# Mutational analysis of a nanobody designed against a Cytophagales HPt domain-containing protein

The starting design is a 117-residue nanobody (VHH) that sits against a largely helical surface of its target, an HPt domain-containing protein from Cytophagales. All structures, and all verdicts on whether a mutation strengthens, weakens or maintains binding, are computed rather than measured.

Target: MADKELIDLNQVRKIAYQDPDFTKEILNISIQEIPKITREIKTALEKKDSEASKQAVHKIKPTFYTLGSDHFGDLAKKVQDHLADGGELDSVIGEIEEIIAIEPVIIEEIKKKLTLLQGI

Starting design: QVQLQESGGGLVQPGGSLRLSCAASGFTSRIKIMRWYRQAPGEEREFVAFIVSSTGYTNYADSVKGRFTISRDNGKNTLYLQMNSLKPEDTAVYFCVADSAFEPPSWGQGTQVTVSS

Backbone model:
């Protein structure tokens, strides 16, 4: 199976209807939203609050799919479905921690893609 | 509380190969993502590859796809970077990085790779 990029610009462009300005806007919004939602996820996990964890993970999931980060989108979906089915928070802590840990990597990659789109 | 030590750098001719290693010690069970970065003189650090510790999911920079392979030893807390078809542009100090959910990233000291005729 071929490795996918963490940020798939073709997917972002598809969402943006091939509009360069909208493509950049999606990336800029993601840079602002991912840290906010990751902070919510961290807070929910620290409090061991299963419902808050589910809701925060639900919020970040569409951002991953919009960016083409399907591995992390699928991970978020797995966590959300597990908790919605009444599963124990402790059994998905590892997965939630992976979602938190990708933040610095994904933010850096979004910024790199923005630089590429600006032609420099 | 994770310590990282890179090894395996050196001088190699274009077209050659090297395998970098990164030994992790300390609270290694908290590591969720391991990365390779590189930095050439006067340049910003550049992402090379990462691997998710639990699943083995990998991701690569476009500049190294098909030439470099990131991997880890399941039992030894060791990260690897197999570098094939090396080019002068790959000359850099290579850093191992470990990410966890609640601590800042941990960085190794770096190992020099020089690709020159």
């Amino acid at each position: 199976m071929a490795d996918k990029e963490l940020i798939d610009l073709n997917q972002v462009r598809k969402i943006a209807y091939q509009d360069p300005d909208f493509t950049k806007e999606i990336l800029n919004i993601s840079i602002q939203e991912i840290p906010k939602i990751t902070r919510e996820i961290k807070t929910a996990l620290e409090k061991k609050d299963s419902e808050a964890s589910k809701q925060a993970v639900h919020k970040i999931k569409p951002t991953f799919y919009t960016l083409g980060s399907d591995h992390f989108g699928d991970l978020a979906k797995k966590v959300q479905d597990h908790l919605a089915d009444g599963g124990e928070l402790d059994s998905v802590i590892g997965e939630i921690e992976e979602i938190i840990a990708i933040e610095p990597v994904i933010i850096e990659e979004i910024k790199k893609k923005l630089t590429l789109l600006q032609g420099i | 509380q994770v310590q990282l030590q890179e090894s395996g750098g050196g001088l190699v001719q274009p077209g050659g190969s090297l395998r970098l290693s990164c030994a992790a010690s300390g609270f290694t069970s908290r590591i969720k993502i391991m990365r390779w970065y590189r930095q050439a003189p006067g340049e910003e650090r550049e992402f090379v590859a990462f691997i998710v510790s639990s699943t083995g999911y990998t991701n690569y920079a476009d500049s190294v796809k098909g030439r470099f392979t990131i991997s880890r030893d399941n039992g030894k807390n060791t990260l690897y970077l197999q570098m094939n078809s090396l080019k002068p542009e790959d000359t850099a100090v290579y850093f191992c990085v470990a990410d966890s959910a609640f601590e800042p990233p941990s960085w190794g000291q770096g190992t020099q790779v020089t690709v020159s005729s």

Numbering is sequential along each chain, with no antibody scheme applied. In CDR1, Lys32 forms a salt bridge with target Glu97, Ile33 rests on target Ala101 and Ile102, and Arg35 pairs with target Glu108. In CDR2, Phe50 covers target Leu6, Ile102 and Val105, Val52 and Ser54 meet target Glu98, and Thr55 and Tyr57 lie against target His71. CDR3 places Phe102 against target Lys42, Leu45 and Glu46.

Each round mutates the template, meaning the best binder so far, initially the starting design.

## Round 1: p.Asp99Asn

The p.Asp99Asn variant ranks far lower than the template and is discarded. Asp99, in CDR3, only grazes target Ala101, Pro104 and Val105, yet replacing its carboxylate with a neutral amide leaves the model unable to place the binder reliably. These faint contacts do not explain the loss.

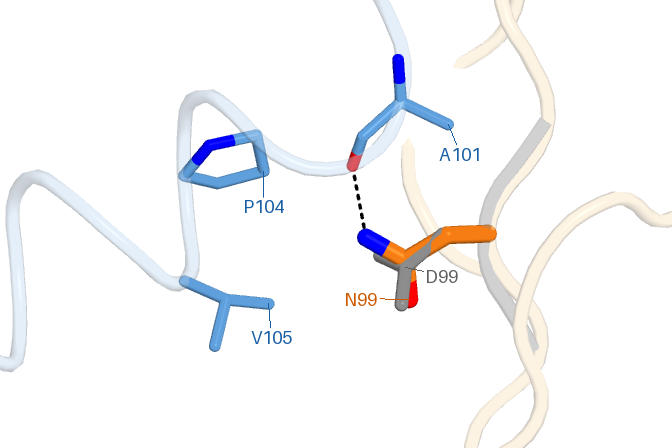
The p.Asp99Asn site near target Ala101, Pro104 and Val105, with the old side chain gray, the new one orange and target residues blue. These views use one predicted model apiece and draw its polar contacts as dashes; the text goes by what most predictions agree on, which may be fewer bonds.

## Round 2: p.Ile33Asn, p.Tyr57Gln and p.Ala101Val

Together, p.Ile33Asn, p.Tyr57Gln and p.Ala101Val are predicted to be severely damaging, and the template stays. No dependable pose emerges. A polar amide replaces the isoleucine on target Ala101 and Ile102, the ring against target His71 disappears, and a branched side chain enters beside target Glu97 and Ile100. Any of these could be responsible.

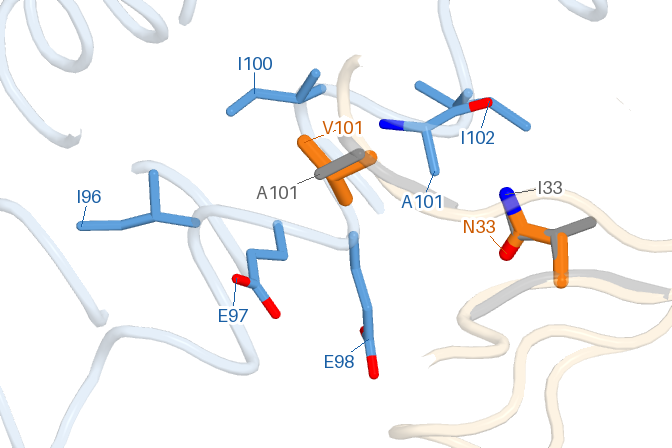
Mutations p.Ala101Val and p.Ile33Asn, overlaid on the template's pose, near target Glu97, Ile100, Ala101 and Ile102.

## Round 3: p.Ile33Val

On its own, p.Ile33Val underperforms in silico and is not kept. Valine is one carbon smaller but reaches the same nonpolar partners, target Ala101 and Ile102, so the contacts offer no clear cause.

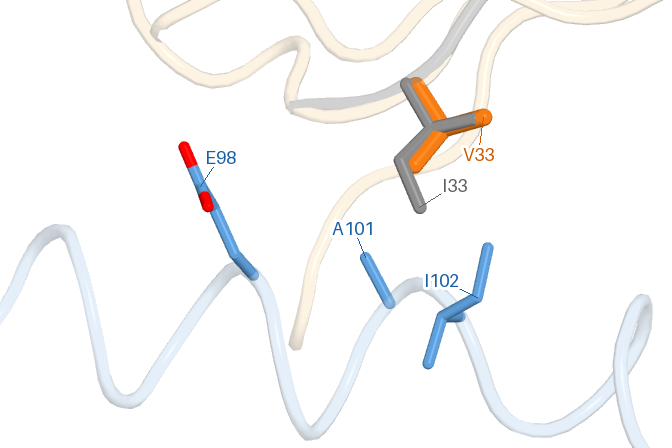
The p.Ile33Val site beside target Glu98, Ala101 and Ile102.

## Round 4: p.Phe50Lys, p.Ser100Arg and p.Ala101Val

With p.Phe50Lys, p.Ser100Arg and p.Ala101Val, the design is much less likely to bind, by the model, and is dropped. Its placement becomes uncertain. Lysine brings charge to the hydrophobic patch of target Leu6, Ile102 and Val105, a plausible liability. However, both CDR3 side chains also grow, including one that scarcely reached target Ala101, so blame cannot be assigned.

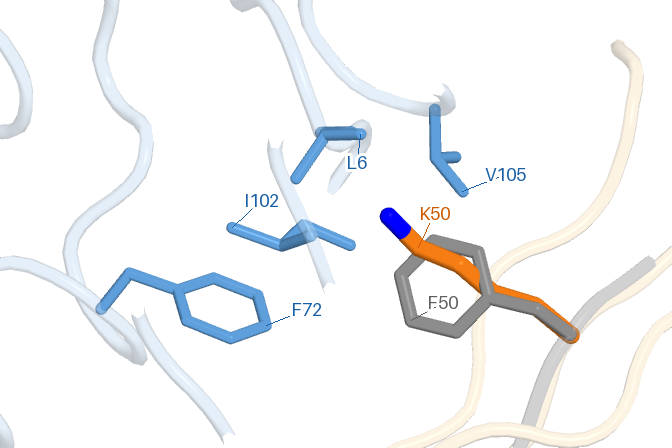
Mutation p.Phe50Lys, overlaid on the template's pose, near target Leu6, Phe72, Ile102 and Val105.

## Round 5: p.Ile33Val, p.Val52Thr and p.Asp99Asn

The combination of p.Ile33Val, p.Val52Thr and p.Asp99Asn ranks higher and becomes the template. Val33 still covers target Ala101 and Ile102. Thr52 retains valine's shape and packing against target Glu98 while adding a hydroxyl that hydrogen-bonds to it. Asn99 now bonds to the backbone of target Ala101.

Nearby, binder Ser54 trades its side-chain bond with target Glu98 for one to the backbone of target Gly94, and binder Thr55 gains a bond to target His71 and contact with target Leu75. Since p.Ile33Val and p.Asp99Asn each lose ground alone, their effects evidently depend on context. Thr52 may enable the gain, but it is never tested alone.

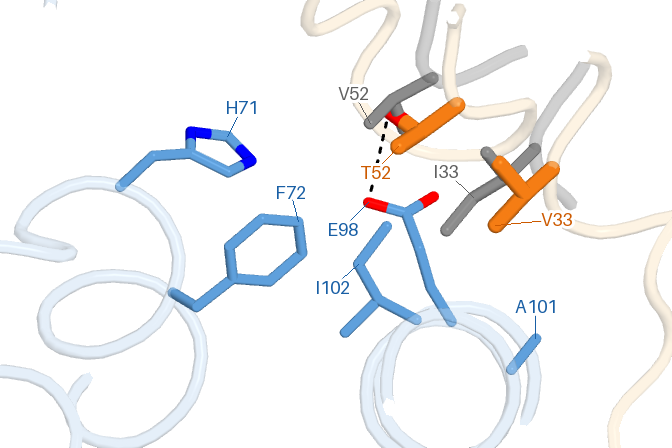
Mutations p.Ile33Val and p.Val52Thr near target His71, Glu98, Ala101 and Ile102.

## Round 6: p.Phe50Tyr, p.Thr52Asn and p.Thr55Arg

Introducing p.Phe50Tyr, p.Thr52Asn and p.Thr55Arg sends the design far down the ranking, leaving the template in place. The model finds no convincing pose. Both threonines had hydrogen-bonded to target Glu98, and Thr55 also to target His71. Longer replacements may not fit that network, and tyrosine adds a hydroxyl near a nonpolar patch, but these effects are not separated.

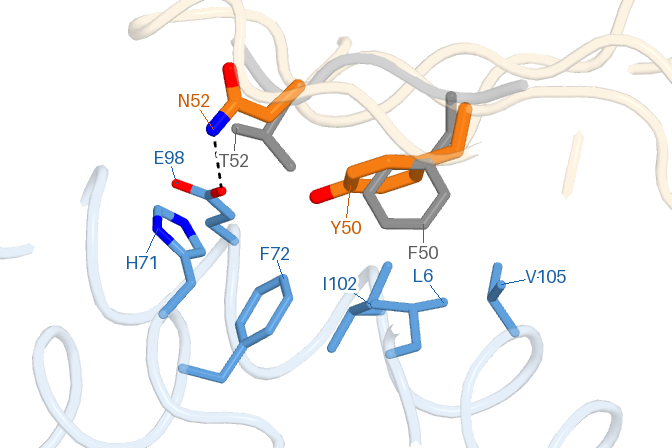
Mutations p.Phe50Tyr and p.Thr52Asn near target Leu6, His71, Glu98, Ile102 and Val105.

## Round 7: p.Phe50Met, p.Tyr57Val and p.Asn99Lys

The set p.Phe50Met, p.Tyr57Val and p.Asn99Lys underperforms badly in silico and is rejected. Again the binder cannot be positioned with confidence. It gives up the ring on target Leu6, Ile102 and Val105, the ring on target His71 and Phe72, and the amide bonded to target Ala101. Methionine and valine are hydrophobic but may be poor substitutes for flat aromatic surfaces.

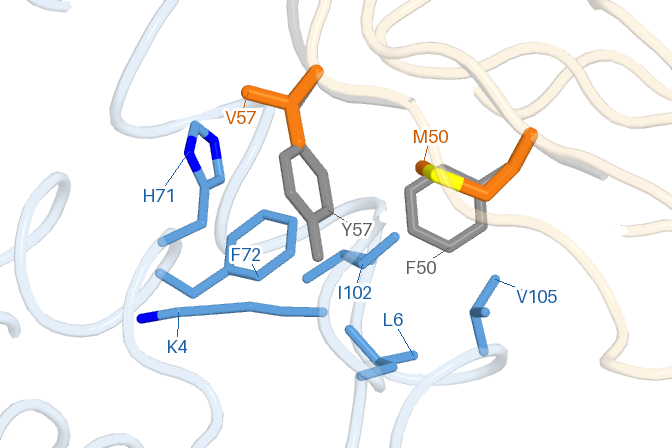
Mutations p.Phe50Met and p.Tyr57Val, overlaid on the template's pose, near target Leu6, His71, Phe72 and Ile102.

## Round 8: p.Val33Ile, p.Thr58Asn and p.Ser100Arg

Combining p.Val33Ile, p.Thr58Asn and p.Ser100Arg is predicted to be strongly damaging, so the template holds. Locally, little changes: Ile33 meets the same partners, position 58 has no stable target contact, and Arg100 merely brushes target Ala101. In CDR2, however, Thr52 loses its bond to target Glu98, while Ser54 gives up its bond to target Gly94 and reaches Glu98 by side chain instead of backbone. This partial reversal of round 5 may underlie the decline.

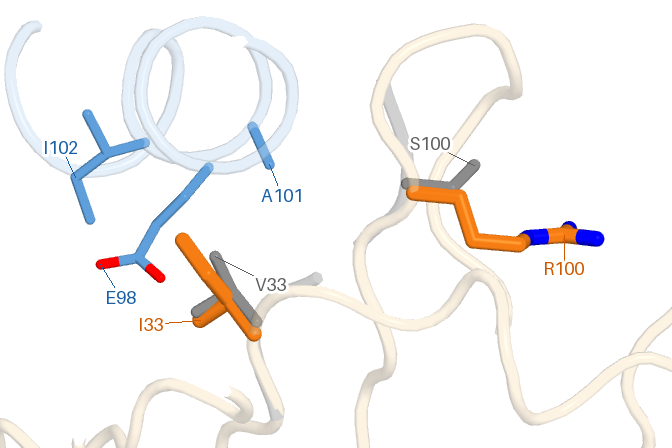
Mutations p.Val33Ile and p.Ser100Arg near target Glu98, Ala101 and Ile102.

## Round 9: p.Phe102Gly

The p.Phe102Gly design ranks much lower and is set aside. The CDR3 ring had nestled against target Lys42, Leu45, Glu46 and Glu97, whereas glycine offers just a backbone hydrogen bond to Lys42. Binder Asn99 also loses its bond to target Ala101. The ring probably both buries surface and steadies the loop.

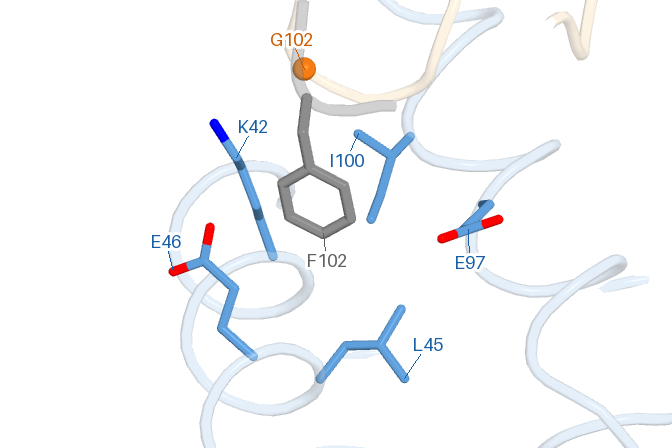
The p.Phe102Gly site near target Lys42, Leu45, Glu46 and Glu97.

## Round 10: p.Arg35Leu, p.Tyr57Arg and p.Ser100Val

A variant carrying p.Arg35Leu, p.Tyr57Arg and p.Ser100Val is far less likely to bind, by the model, and goes no further. It has no trustworthy pose. Arg35 had leaned on target Val105 and Tyr57 on target His71 and Phe72, while Ser100 hardly engaged the target. Loss of the ring is one candidate cause.

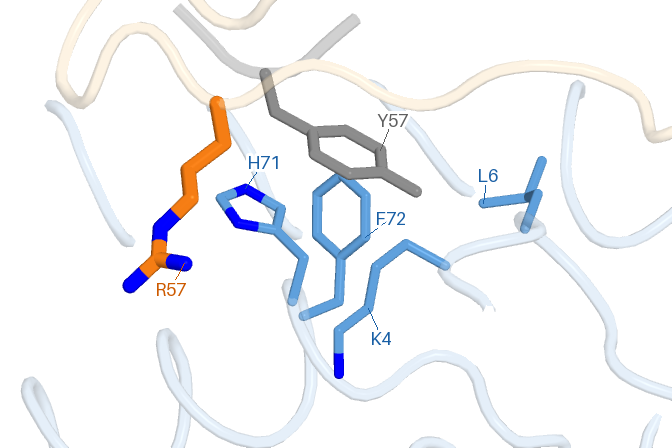
The p.Tyr57Arg site near target Lys4, Leu6, His71 and Phe72.

## Round 11: p.Tyr57Thr

Alone, p.Tyr57Thr is predicted to be highly damaging, and Tyr57 is retained. This single change is enough to leave the pose unresolved. Threonine presumably cannot span target His71 and Phe72 as the ring does, consistent with the glutamine, valine and arginine variants, which also lack an aromatic face.

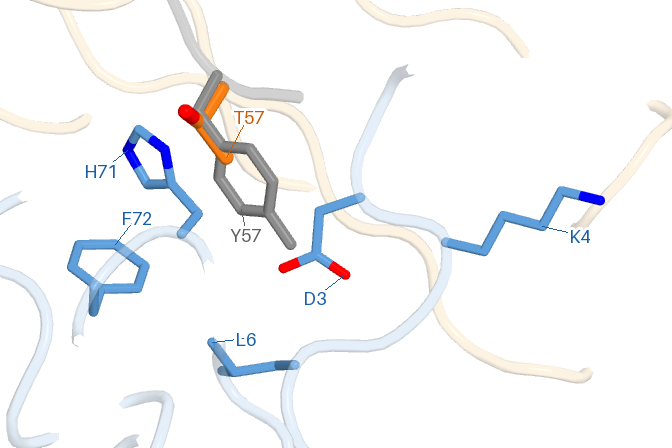
The p.Tyr57Thr site near target Lys4, Leu6, His71 and Phe72.

## Round 12: p.Ser54Lys

The p.Ser54Lys variant outperforms the template in silico and replaces it. Serine's hydrogen bond to the backbone of target Gly94 disappears, but lysine lies along target Gly94, Glu95 and Glu98, and the position keeps its backbone bond to Glu98. Broader packing and a positive charge near acidic residues probably help, although no salt bridge appears.

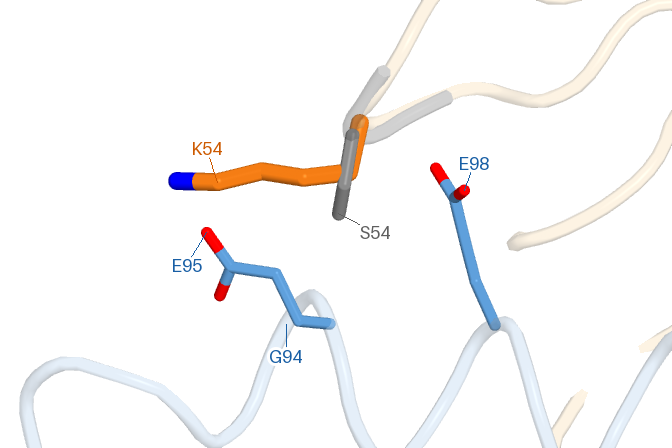
The p.Ser54Lys site beside target Gly94, Glu95 and Glu98.

## Round 13: p.Val33Lys

With p.Val33Lys, the design ranks far lower, and valine stays. The model no longer settles on a pose. Position 33 faces target Ala101 and Ile102, where a long, charged side chain would likely be buried without a partner.

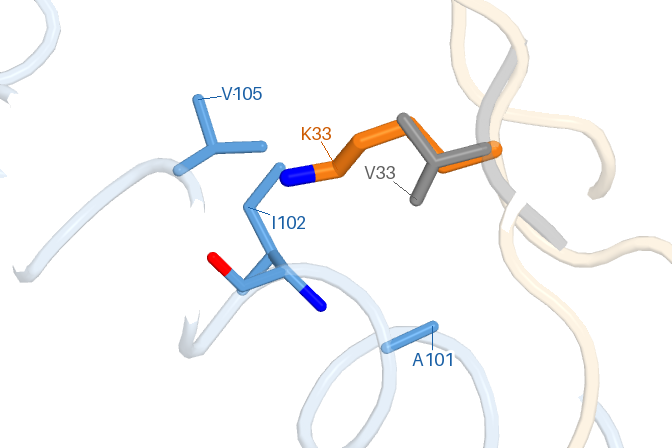
Mutation p.Val33Lys, overlaid on the template's pose, near target Ala101, Ile102 and Val105.

## Round 14: p.Ala101Trp

Binder mutation p.Ala101Trp underperforms by a wide margin in silico and is abandoned. The alanine's methyl group sits against target Glu97 and Ile100, and with tryptophan no credible pose remains. The space is probably too tight for an indole ring.

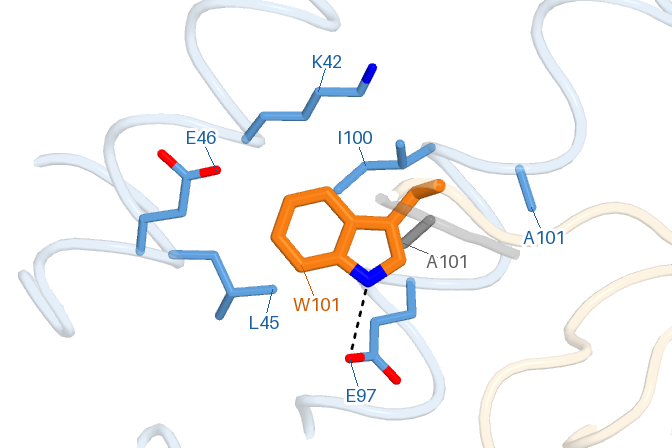
The binder's p.Ala101Trp site near target Leu45, Glu97 and Ile100.

## Round 15: p.Lys32Ala

The p.Lys32Ala mutation is predicted to be advantageous and enters the template. Lysine had formed a salt bridge with target Glu97 and pressed against it, Glu98 and Ala101, all of which alanine only skims. Binder Arg30 now takes over the salt bridge, and binder Pro105 gains contact with target Pro104. Trimming the side chain may let the loops settle better while preserving the charge pairing.

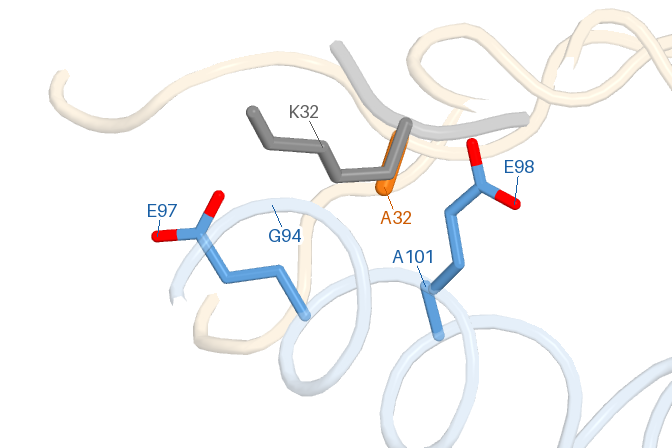
The p.Lys32Ala site near target Glu97, Glu98 and Ala101.

## Round 16: p.Ala101Ile

By the model, p.Ala101Ile makes the design much less likely to bind, and the template is unchanged. The new residue still touches target Glu97 and Ile100 and adds a backbone bond to target Lys42, while binder Ala32 moves onto Glu97. However, binder Thr55 loses its bond to target His71, Phe102 leaves target Leu45, and Pro105 leaves target Pro104. The extra bulk seems to displace the binder, in keeping with the valine and tryptophan variants.

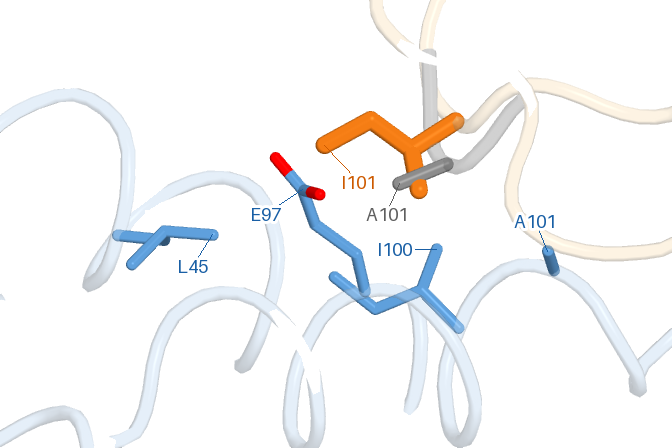
The binder's p.Ala101Ile site near target Leu45, Glu97 and Ile100.

## Round 17: p.Asn59Lys

The p.Asn59Lys mutation is predicted to be tolerated, ranking about level with the template, and is not adopted. Lysine preserves the hydrogen bond to the backbone of target Lys4 and adds packing against Lys4 and Glu5, while binder Lys65 gains a salt bridge with target Asp3. Losses may offset this: binder Ser53 drops its backbone bond to target Glu98, and Lys54 its packing there.

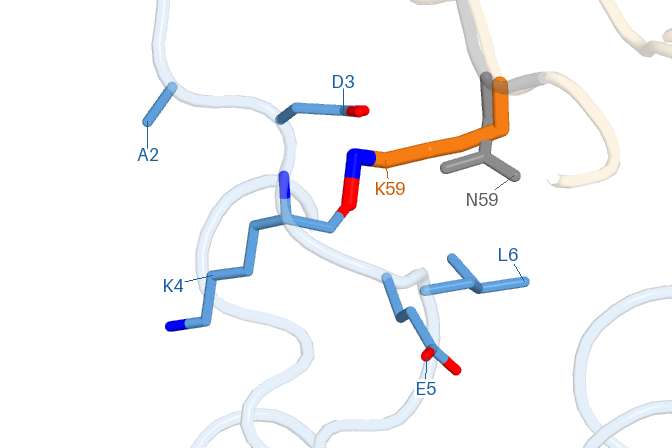
The p.Asn59Lys site near target Asp3, Lys4 and Glu5.

## Final design and interface preferences

The best design is the round 15 template, carrying p.Lys32Ala, p.Ile33Val, p.Val52Thr, p.Ser54Lys and p.Asp99Asn. It ranks far higher than the starting design, and its interface is predicted with confidence.

Final design: QVQLQESGGGLVQPGGSLRLSCAASGFTSRIAVMRWYRQAPGEEREFVAFITSKTGYTNYADSVKGRFTISRDNGKNTLYLQMNSLKPEDTAVYFCVANSAFEPPSWGQGTQVTVSS

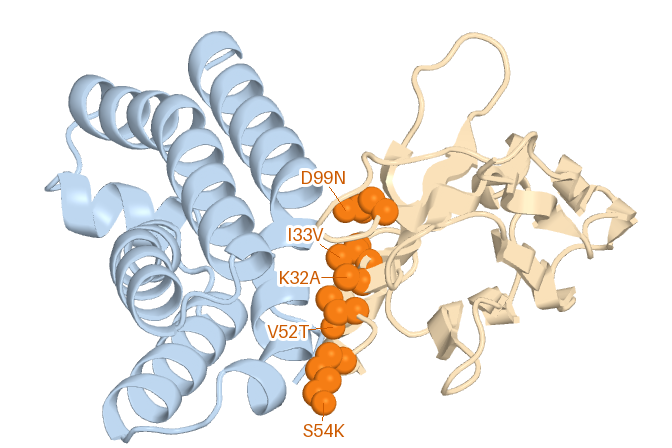
The whole final complex, with the target pale blue, the binder pale orange and side chains that differ from the start as orange spheres.

The predictions favor aromatic rings at binder position 57, against target His71 and Phe72, and at 102, against target Lys42, Leu45 and Glu46. Phe50 on target Leu6, Ile102 and Val105 also appears important, though it is only replaced alongside other mutations.

Along the target helix from Gly94 to Ile102, the model prefers hydrogen bonds to Glu98 from binder Thr52 and Thr55, a lysine at 54 near the glutamates, and a small residue at 32, with binder Arg30 pairing with Glu97. Binder position 33 suits a compact hydrophobic residue, and Val33 and Asn99 are favored only as a set with Thr52.

The changes to avoid, by these predictions, are charge at binder position 33, anything bulkier than alanine at 101, and removal of the rings at 57 or 102. Added contacts appear to count for little when they disturb the CDR2 network around target Glu98 and His71.